The starting design was a 115-residue nanobody against the bacterial major fimbrial subunit SMF-1.

Target sequence: MLAAAPLAANAADGTITFNGKVTDKTCTISTPGGKDFAVNLPTVSKNTLATAGAVAGRTPFAINLTKCSAGNVATYFEPGSTVDFNTGRLLNQASANAATNVQLQLLGSNNQVLPIKAAGAGLAQTNSQWVTVGTDGSADLNYYAEYYATAAATPGDVTSSVKYTIIYN

Starting nanobody: QVQLQESGGGLVQAGGSLRLSCAVSGITFSLAAMYWYRQAPGKQRELVAIIFSSGSTFYADSAKGRFTISRDNTKNTVYLQMDNLKPEDTAVYYCNAYRGDDDYWGQGTQVTVSS

Backbone model:
């Protein structure tokens, strides 16, 4: 026998194709307090968060943009380690004295739930509204955060974070 | 053609005041955002203040409480009132206009604050 059978080397179960686009469109983030800012929710009673699905403490926040390229802009909240993968809510990451059975829920400017989940190519996340850039190059992206009870909440600290990226169309 | 012409710079003692002006032609001024930047020798250009087409304003931390940006759409002019000037305010001050993907810059005016 002159040769071994070399034929099995590149068998695969399937192919994953990745598609995307990088644009030369840009904005400057001009939010008061800078691009890295805090949203402070009010202190609420555990009794307000006593049953699964209860919400409280809805708090507005904005991302203010200047010198934007013409077109539409939105916020893409990055799914990551701070996000409950199944629900798209923010996990409580307080270390000591953490409240339990509570997450942070985001909402769009329309007061509808904004799950932190990936969107399709060229799409904004659910209820992350596209905002048209003004003629002066400005845009304001408006949101809310609130407590969400996954069961009867226990008292304690609630801390979380999310990275965000401005998207263009 | 678009022109931005700064004026009102000069030499002033610490604690004094200056008012910078920037006259704008060649664009629809009322639709533009207007900016003041400054650049000290050996330093990067930094934002000082913004006035949006709406009249809303923004100030860098270094300018808050001492500087006031304003606009007069009938004169196509933006102003920077600078009070309680300090030697660290010494720089070339630039007027900047942004509108419709276009970014226009003036030539700058020197402000020198002596101690």

Residues are numbered sequentially along each chain, not by an antibody scheme. All structures and binding outcomes here were computed, and none was measured.

The nanobody sat mainly on two target loops, T66 to A70 and T135 to S138. Binder Y35, Y37, N96, Y98 and D103 gathered around target K67, while binder L31, A33 and S53 met target D136. Each mutant was made from the incumbent, the best design up to that point.

## Mutant 1: L31F+Y35E

In CDR1, L31 shared a backbone hydrogen bond with target D136, and Y35 lay against target K67. Relative to the incumbent, L31F+Y35E made the nanobody a far poorer predicted binder. It could not be placed reliably on the target. Glutamate may have been a poor substitute for a ring against the lysine's hydrocarbon stem, though neither mutation was tested alone.

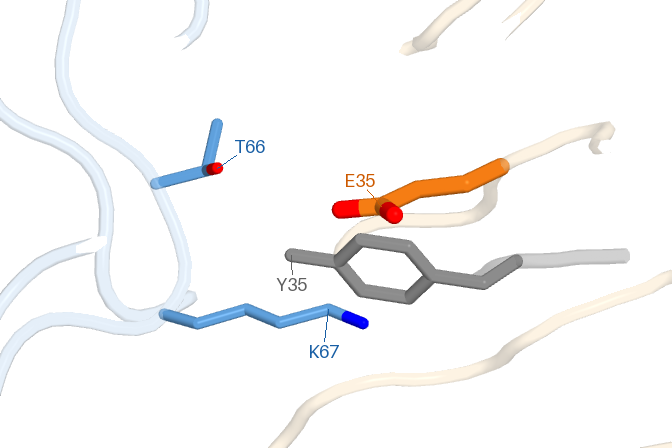
Y35E near target T66 and K67, with the old side chain gray, the new one orange and target residues blue. In every panel, a dashed line is a polar contact in that particular model; only those that persist from model to model count as bonds in the text.

## Mutant 2: F52L+D101S

F52 in CDR2 touched target T66 and S138, while D101 in CDR3 touched target S69 and A70 and hydrogen-bonded to the latter's backbone. The mutant showed a gain in predicted affinity and became the incumbent. L52 kept only the S138 contact, S101 kept only the hydrogen bond, and binder F58 reached target N64. Smaller side chains may have let the loops settle better.

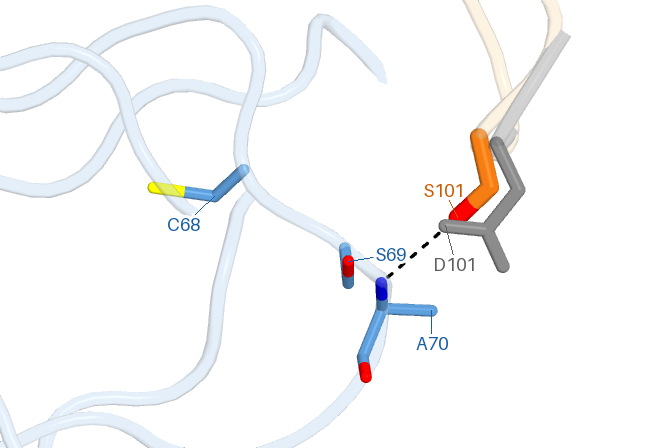
D101S beside target C68, S69 and A70.

## Mutant 3: Y98F+D103E

In CDR3, Y98 rested against target K67, C68 and G137 and hydrogen-bonded to the C68 backbone. D103 formed a salt bridge with target K67. Y98F+D103E left the nanobody a far weaker predicted binder. No dependable pose emerged. Both changes were conservative, but removing a hydroxyl and lengthening an acid could have spoiled closely spaced polar contacts.

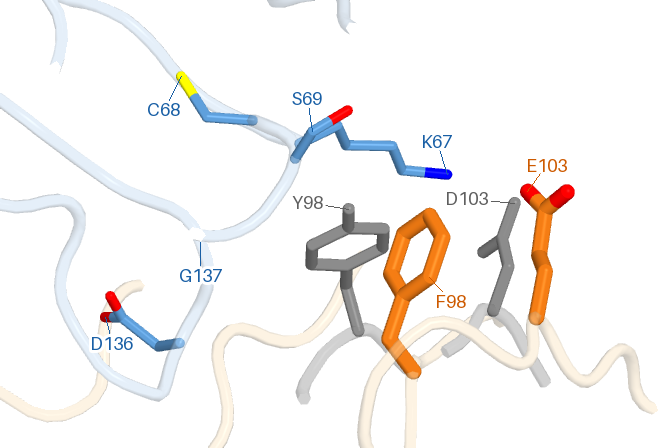
Y98F+D103E laid onto the earlier design's pose, near target K67, C68 and G137.

## Mutant 4: F58R+G100R

F58 in CDR2 contacted target P32 and N64, and G100 in CDR3 bonded backbone to backbone with target T135. The pair improved predicted binding and was carried forward. R58 still touched N64, and R100 kept the backbone bond. These contacts did not explain the gain, although added positive charge may have suited a site containing target D136 and D140.

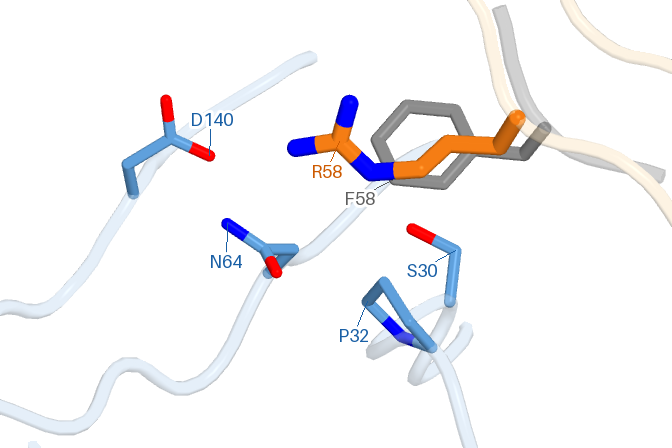
F58R among target S30, P32, N64 and D140.

## Mutant 5: A32I+S101A

A32 in CDR1 grazed target D136, and S101 hydrogen-bonded to the backbone of target A70. A32I+S101A pushed predicted binding sharply downward. I32 remained marginal, A101 had no steady contact, and binder R100 lost its backbone bond to target T135. Removing the serine hydroxyl may have loosened this stretch of CDR3, though the bulkier isoleucine could also have contributed.

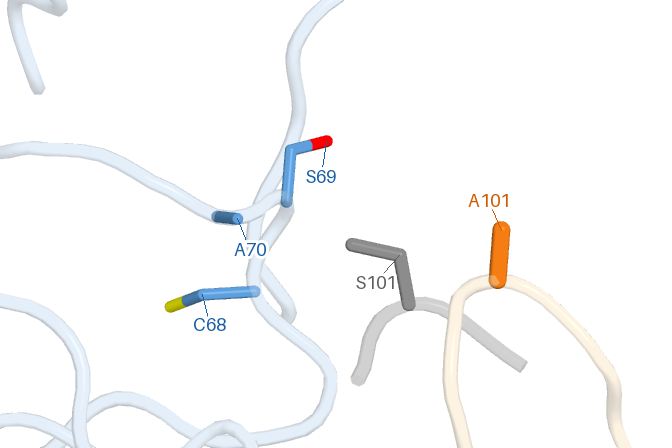
S101A beside target C68, S69 and A70.

## Mutant 6: Y35F+R99L

Y35 lay against target T66 and K67, while R99 in CDR3 hardly reached target T135. Placed in the incumbent, Y35F+R99L appeared favorable to modelled binding, and both mutations were kept. F35 preserved the ring's contacts, and both L99 and binder R100 now rested on T135. The hydroxyl at 35 seemed dispensable, and leucine may have suited the threonine's methyl group.

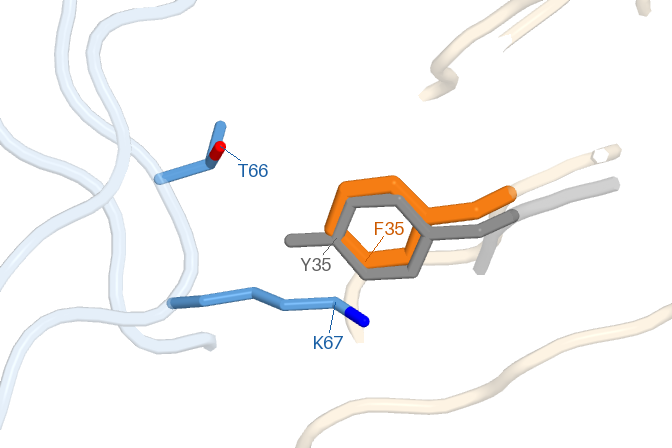
Y35F beside target T66 and K67.

## Mutant 7: I50R+Y98D

I50 in CDR2 leaned on target T66. Y98 touched target K67, C68 and G137 and hydrogen-bonded to the K67 and C68 backbone. Against the incumbent, I50R+Y98D made a far poorer predicted binder.

R50 only brushed target S30 and T66, and D98 retained just a contact with K67. Binder Y37 touched K67 without its former hydrogen bond, and binder R58 lost a salt bridge to target D140 that was present in the incumbent. Aspartate was probably too short to replace tyrosine, however attractive its charge near a lysine.

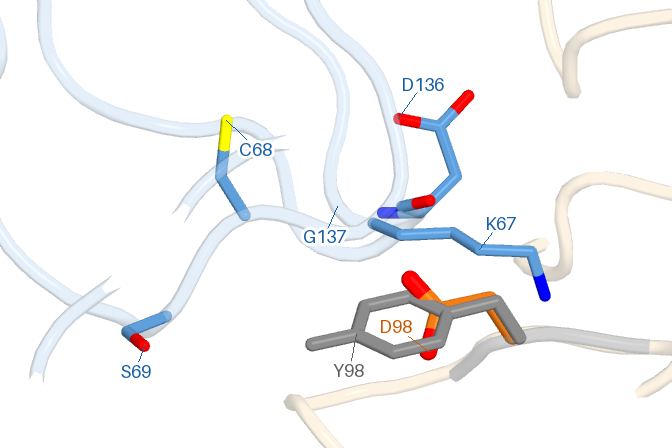
Y98D among target K67, C68, S69, D136 and G137.

## Mutant 8: L52M+L99Y

L52 touched target S138, and L99 touched target T135. The nanobody carrying L52M+L99Y showed a loss of predicted affinity. M52 additionally reached target T66, Y99 stayed on T135, and binder L31 regained its backbone bond to target D136, but binder R100 no longer packed against T135. The tyrosine may have crowded its neighbor, though the contacts gave no clear explanation.

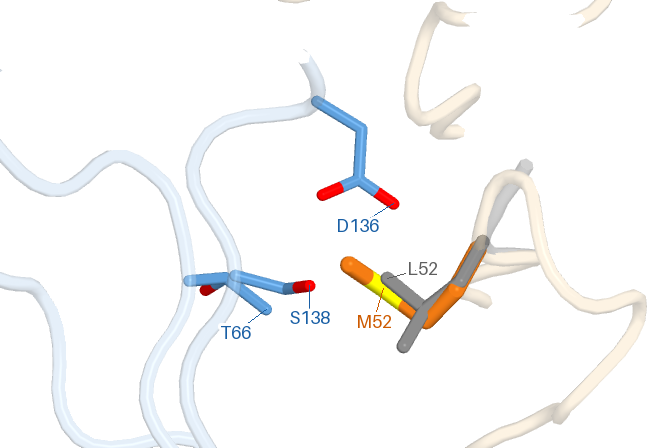
L52M near target T66, D136 and S138.

## Mutant 9: I50Q+S53Y

I50 contacted target T66, while S53 in CDR2 held target D136 through backbone and side-chain hydrogen bonds. I50Q+S53Y left a weaker binder in the prediction. Q50 made only glancing contacts, and Y53 stayed against D136 without the side-chain bond. Binder R58 lost its salt bridge, and binder R100 its packing on target T135. The aspartate probably favored a hydroxyl held close to the binder's backbone.

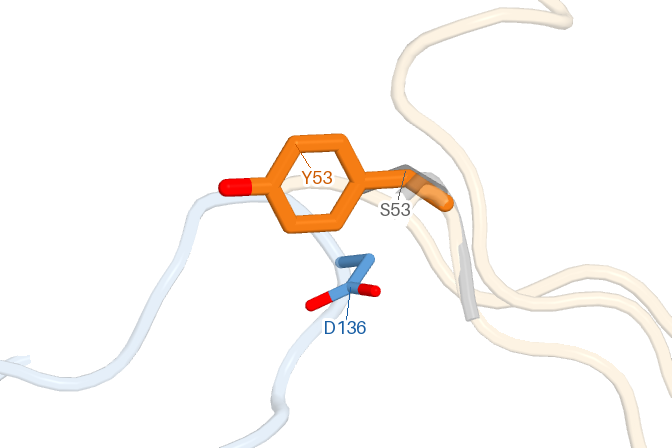
S53Y beside target D136.

## Mutant 10: N96R+Y98D

N96 in CDR3 hydrogen-bonded to target K67, and Y98 spanned target K67, C68 and G137. This pair severely impaired predicted binding. The model found no convincing placement. Arginine may have crowded and repelled the lysine, compounding the loss of the tyrosine.

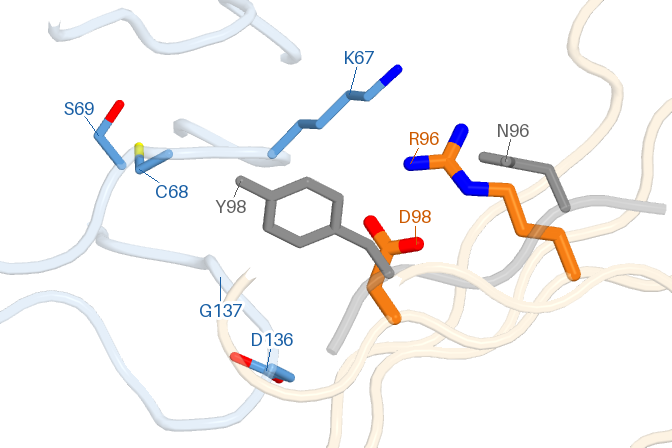
N96R+Y98D near target K67, C68 and G137.

## Mutant 11: L31R+I50N

L31 by now only skimmed target T135 and D136, while I50 sat against target T66. L31R+I50N moved predicted binding essentially nowhere, and the incumbent stayed. R31 remained peripheral, N50 scarcely reached T66, and binder R100 lost its packing on T135. These contacts seemed to matter little, unless opposing effects cancelled.

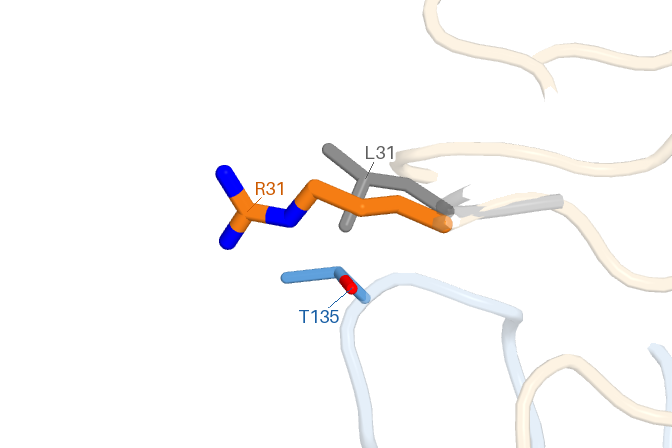
L31R near target T135.

## Mutant 12: L52H+S53G

L52 rested on target S138, and S53 hydrogen-bonded to target D136. In the incumbent, L52H+S53G appeared unfavorable to computed binding. H52 made only faint contacts and G53 kept just the backbone bond, although binder R58 gained a hydrogen bond to target N64. As in mutant 9, losing the serine hydroxyl was a plausible cost, here alongside looser packing at 52.

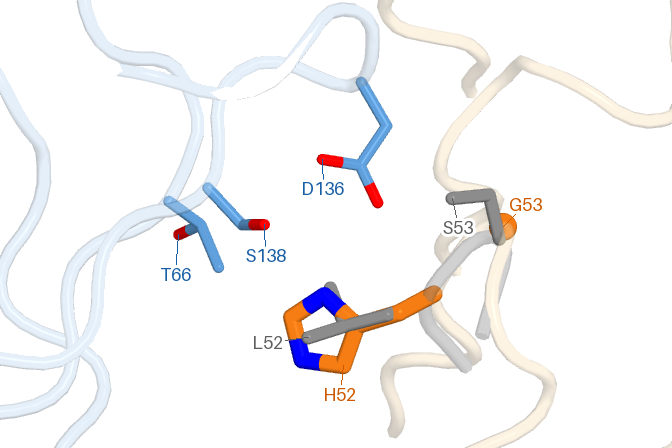
L52H+S53G near target T66, D136 and S138.

## Mutant 13: R100G+S101D

R100 met target T135 through packing and a backbone bond, and S101 bonded to the backbone of target A70. Restoring both starting residues made a roughly equivalent predicted binder, so the incumbent was retained. Both hydrogen bonds survived; G100 lost the packing, while D101 added contact with target S69 and A70. This hinted that F52L and F58R drove the earlier gains, though neither was isolated.

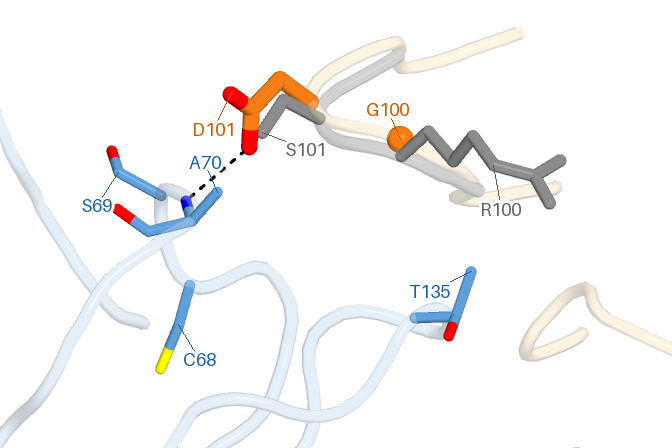
R100G+S101D near target C68, S69, A70 and T135.

## Mutant 14: Y98F+D103W

Y98 hydrogen-bonded to the backbone of target K67 and C68, and D103 paired with the charge of K67. Compared with the incumbent, the mutant showed a large loss of predicted affinity. Its pose was uncertain. As in mutant 3, the hydroxyl and the aspartate went together, so their likely costs could not be separated.

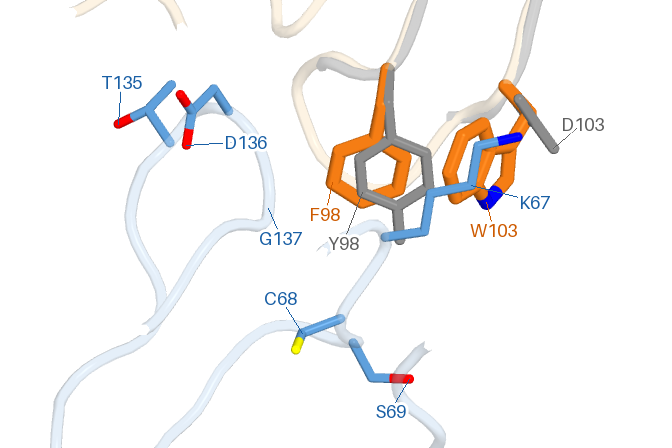
Y98F+D103W laid onto the earlier design's pose, near target K67, C68, T135 and G137.

## Mutant 15: L52S+D103N

L52 contacted target S138, and D103 was salt-bridged to target K67. L52S+D103N left the nanobody a weaker predicted binder. S52 lost S138 and merely grazed target D136, while N103 held K67 by a hydrogen bond. Lost charge pairing, lost packing or both could have accounted for the decline.

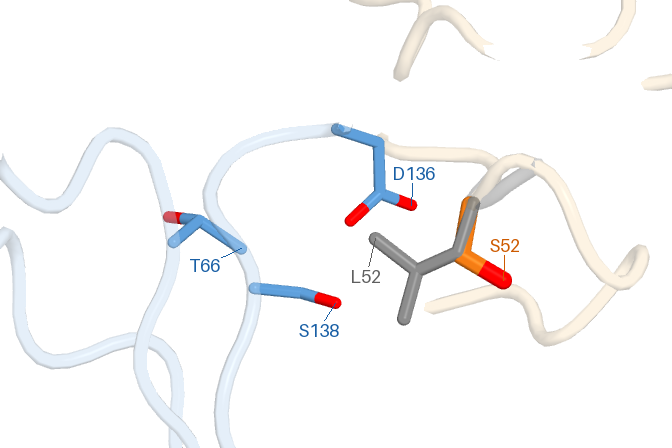
L52S near target T66, D136 and S138.

## The final design

The best design was mutant 6, carrying Y35F+F52L+F58R+R99L+G100R+D101S. It was predicted to bind far better than the start, with a confidently modelled interface.

Final nanobody: QVQLQESGGGLVQAGGSLRLSCAVSGITFSLAAMFWYRQAPGKQRELVAIILSSGSTRYADSAKGRFTISRDNTKNTVYLQMDNLKPEDTAVYYCNAYLRSDDYWGQGTQVTVSS

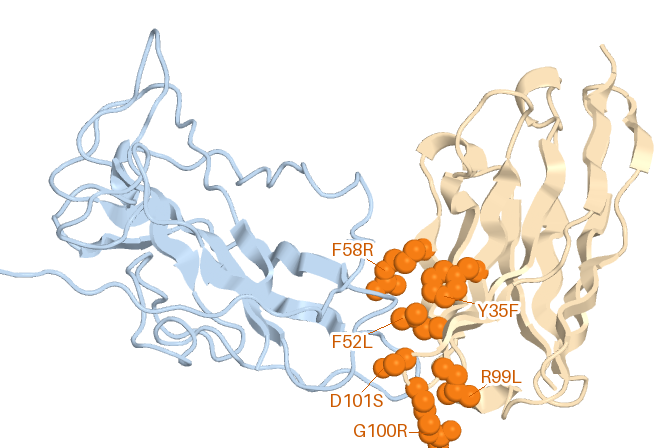
The final complex, with the target pale blue, the binder pale orange and side chains that differ from the start as orange spheres.

## What the target wants

Because mutations came in pairs, preferences at single positions remain inferences. The predictions favored surrounding target K67 with an aromatic ring at binder position 35, hydrogen-bond partners at 37 and 96, tyrosine at 98 and aspartate at 103. They also favored serine at 53 for target D136, and a small hydrogen-bonding side chain at 101 for the backbone of target A70.

Around that core, the best design had leucine at 52 against target S138, leucine at 99 against target T135, and arginine at 58 reaching target P32 and D140. Binder positions 31, 50 and 100 looked more tolerant.

The predictions argued against removing the hydrogen-bonding groups at 53, 98 or 101, enlarging the residues at 96 or 103, or trading the rings at 35 and 98 for acids simply because a lysine lay nearby.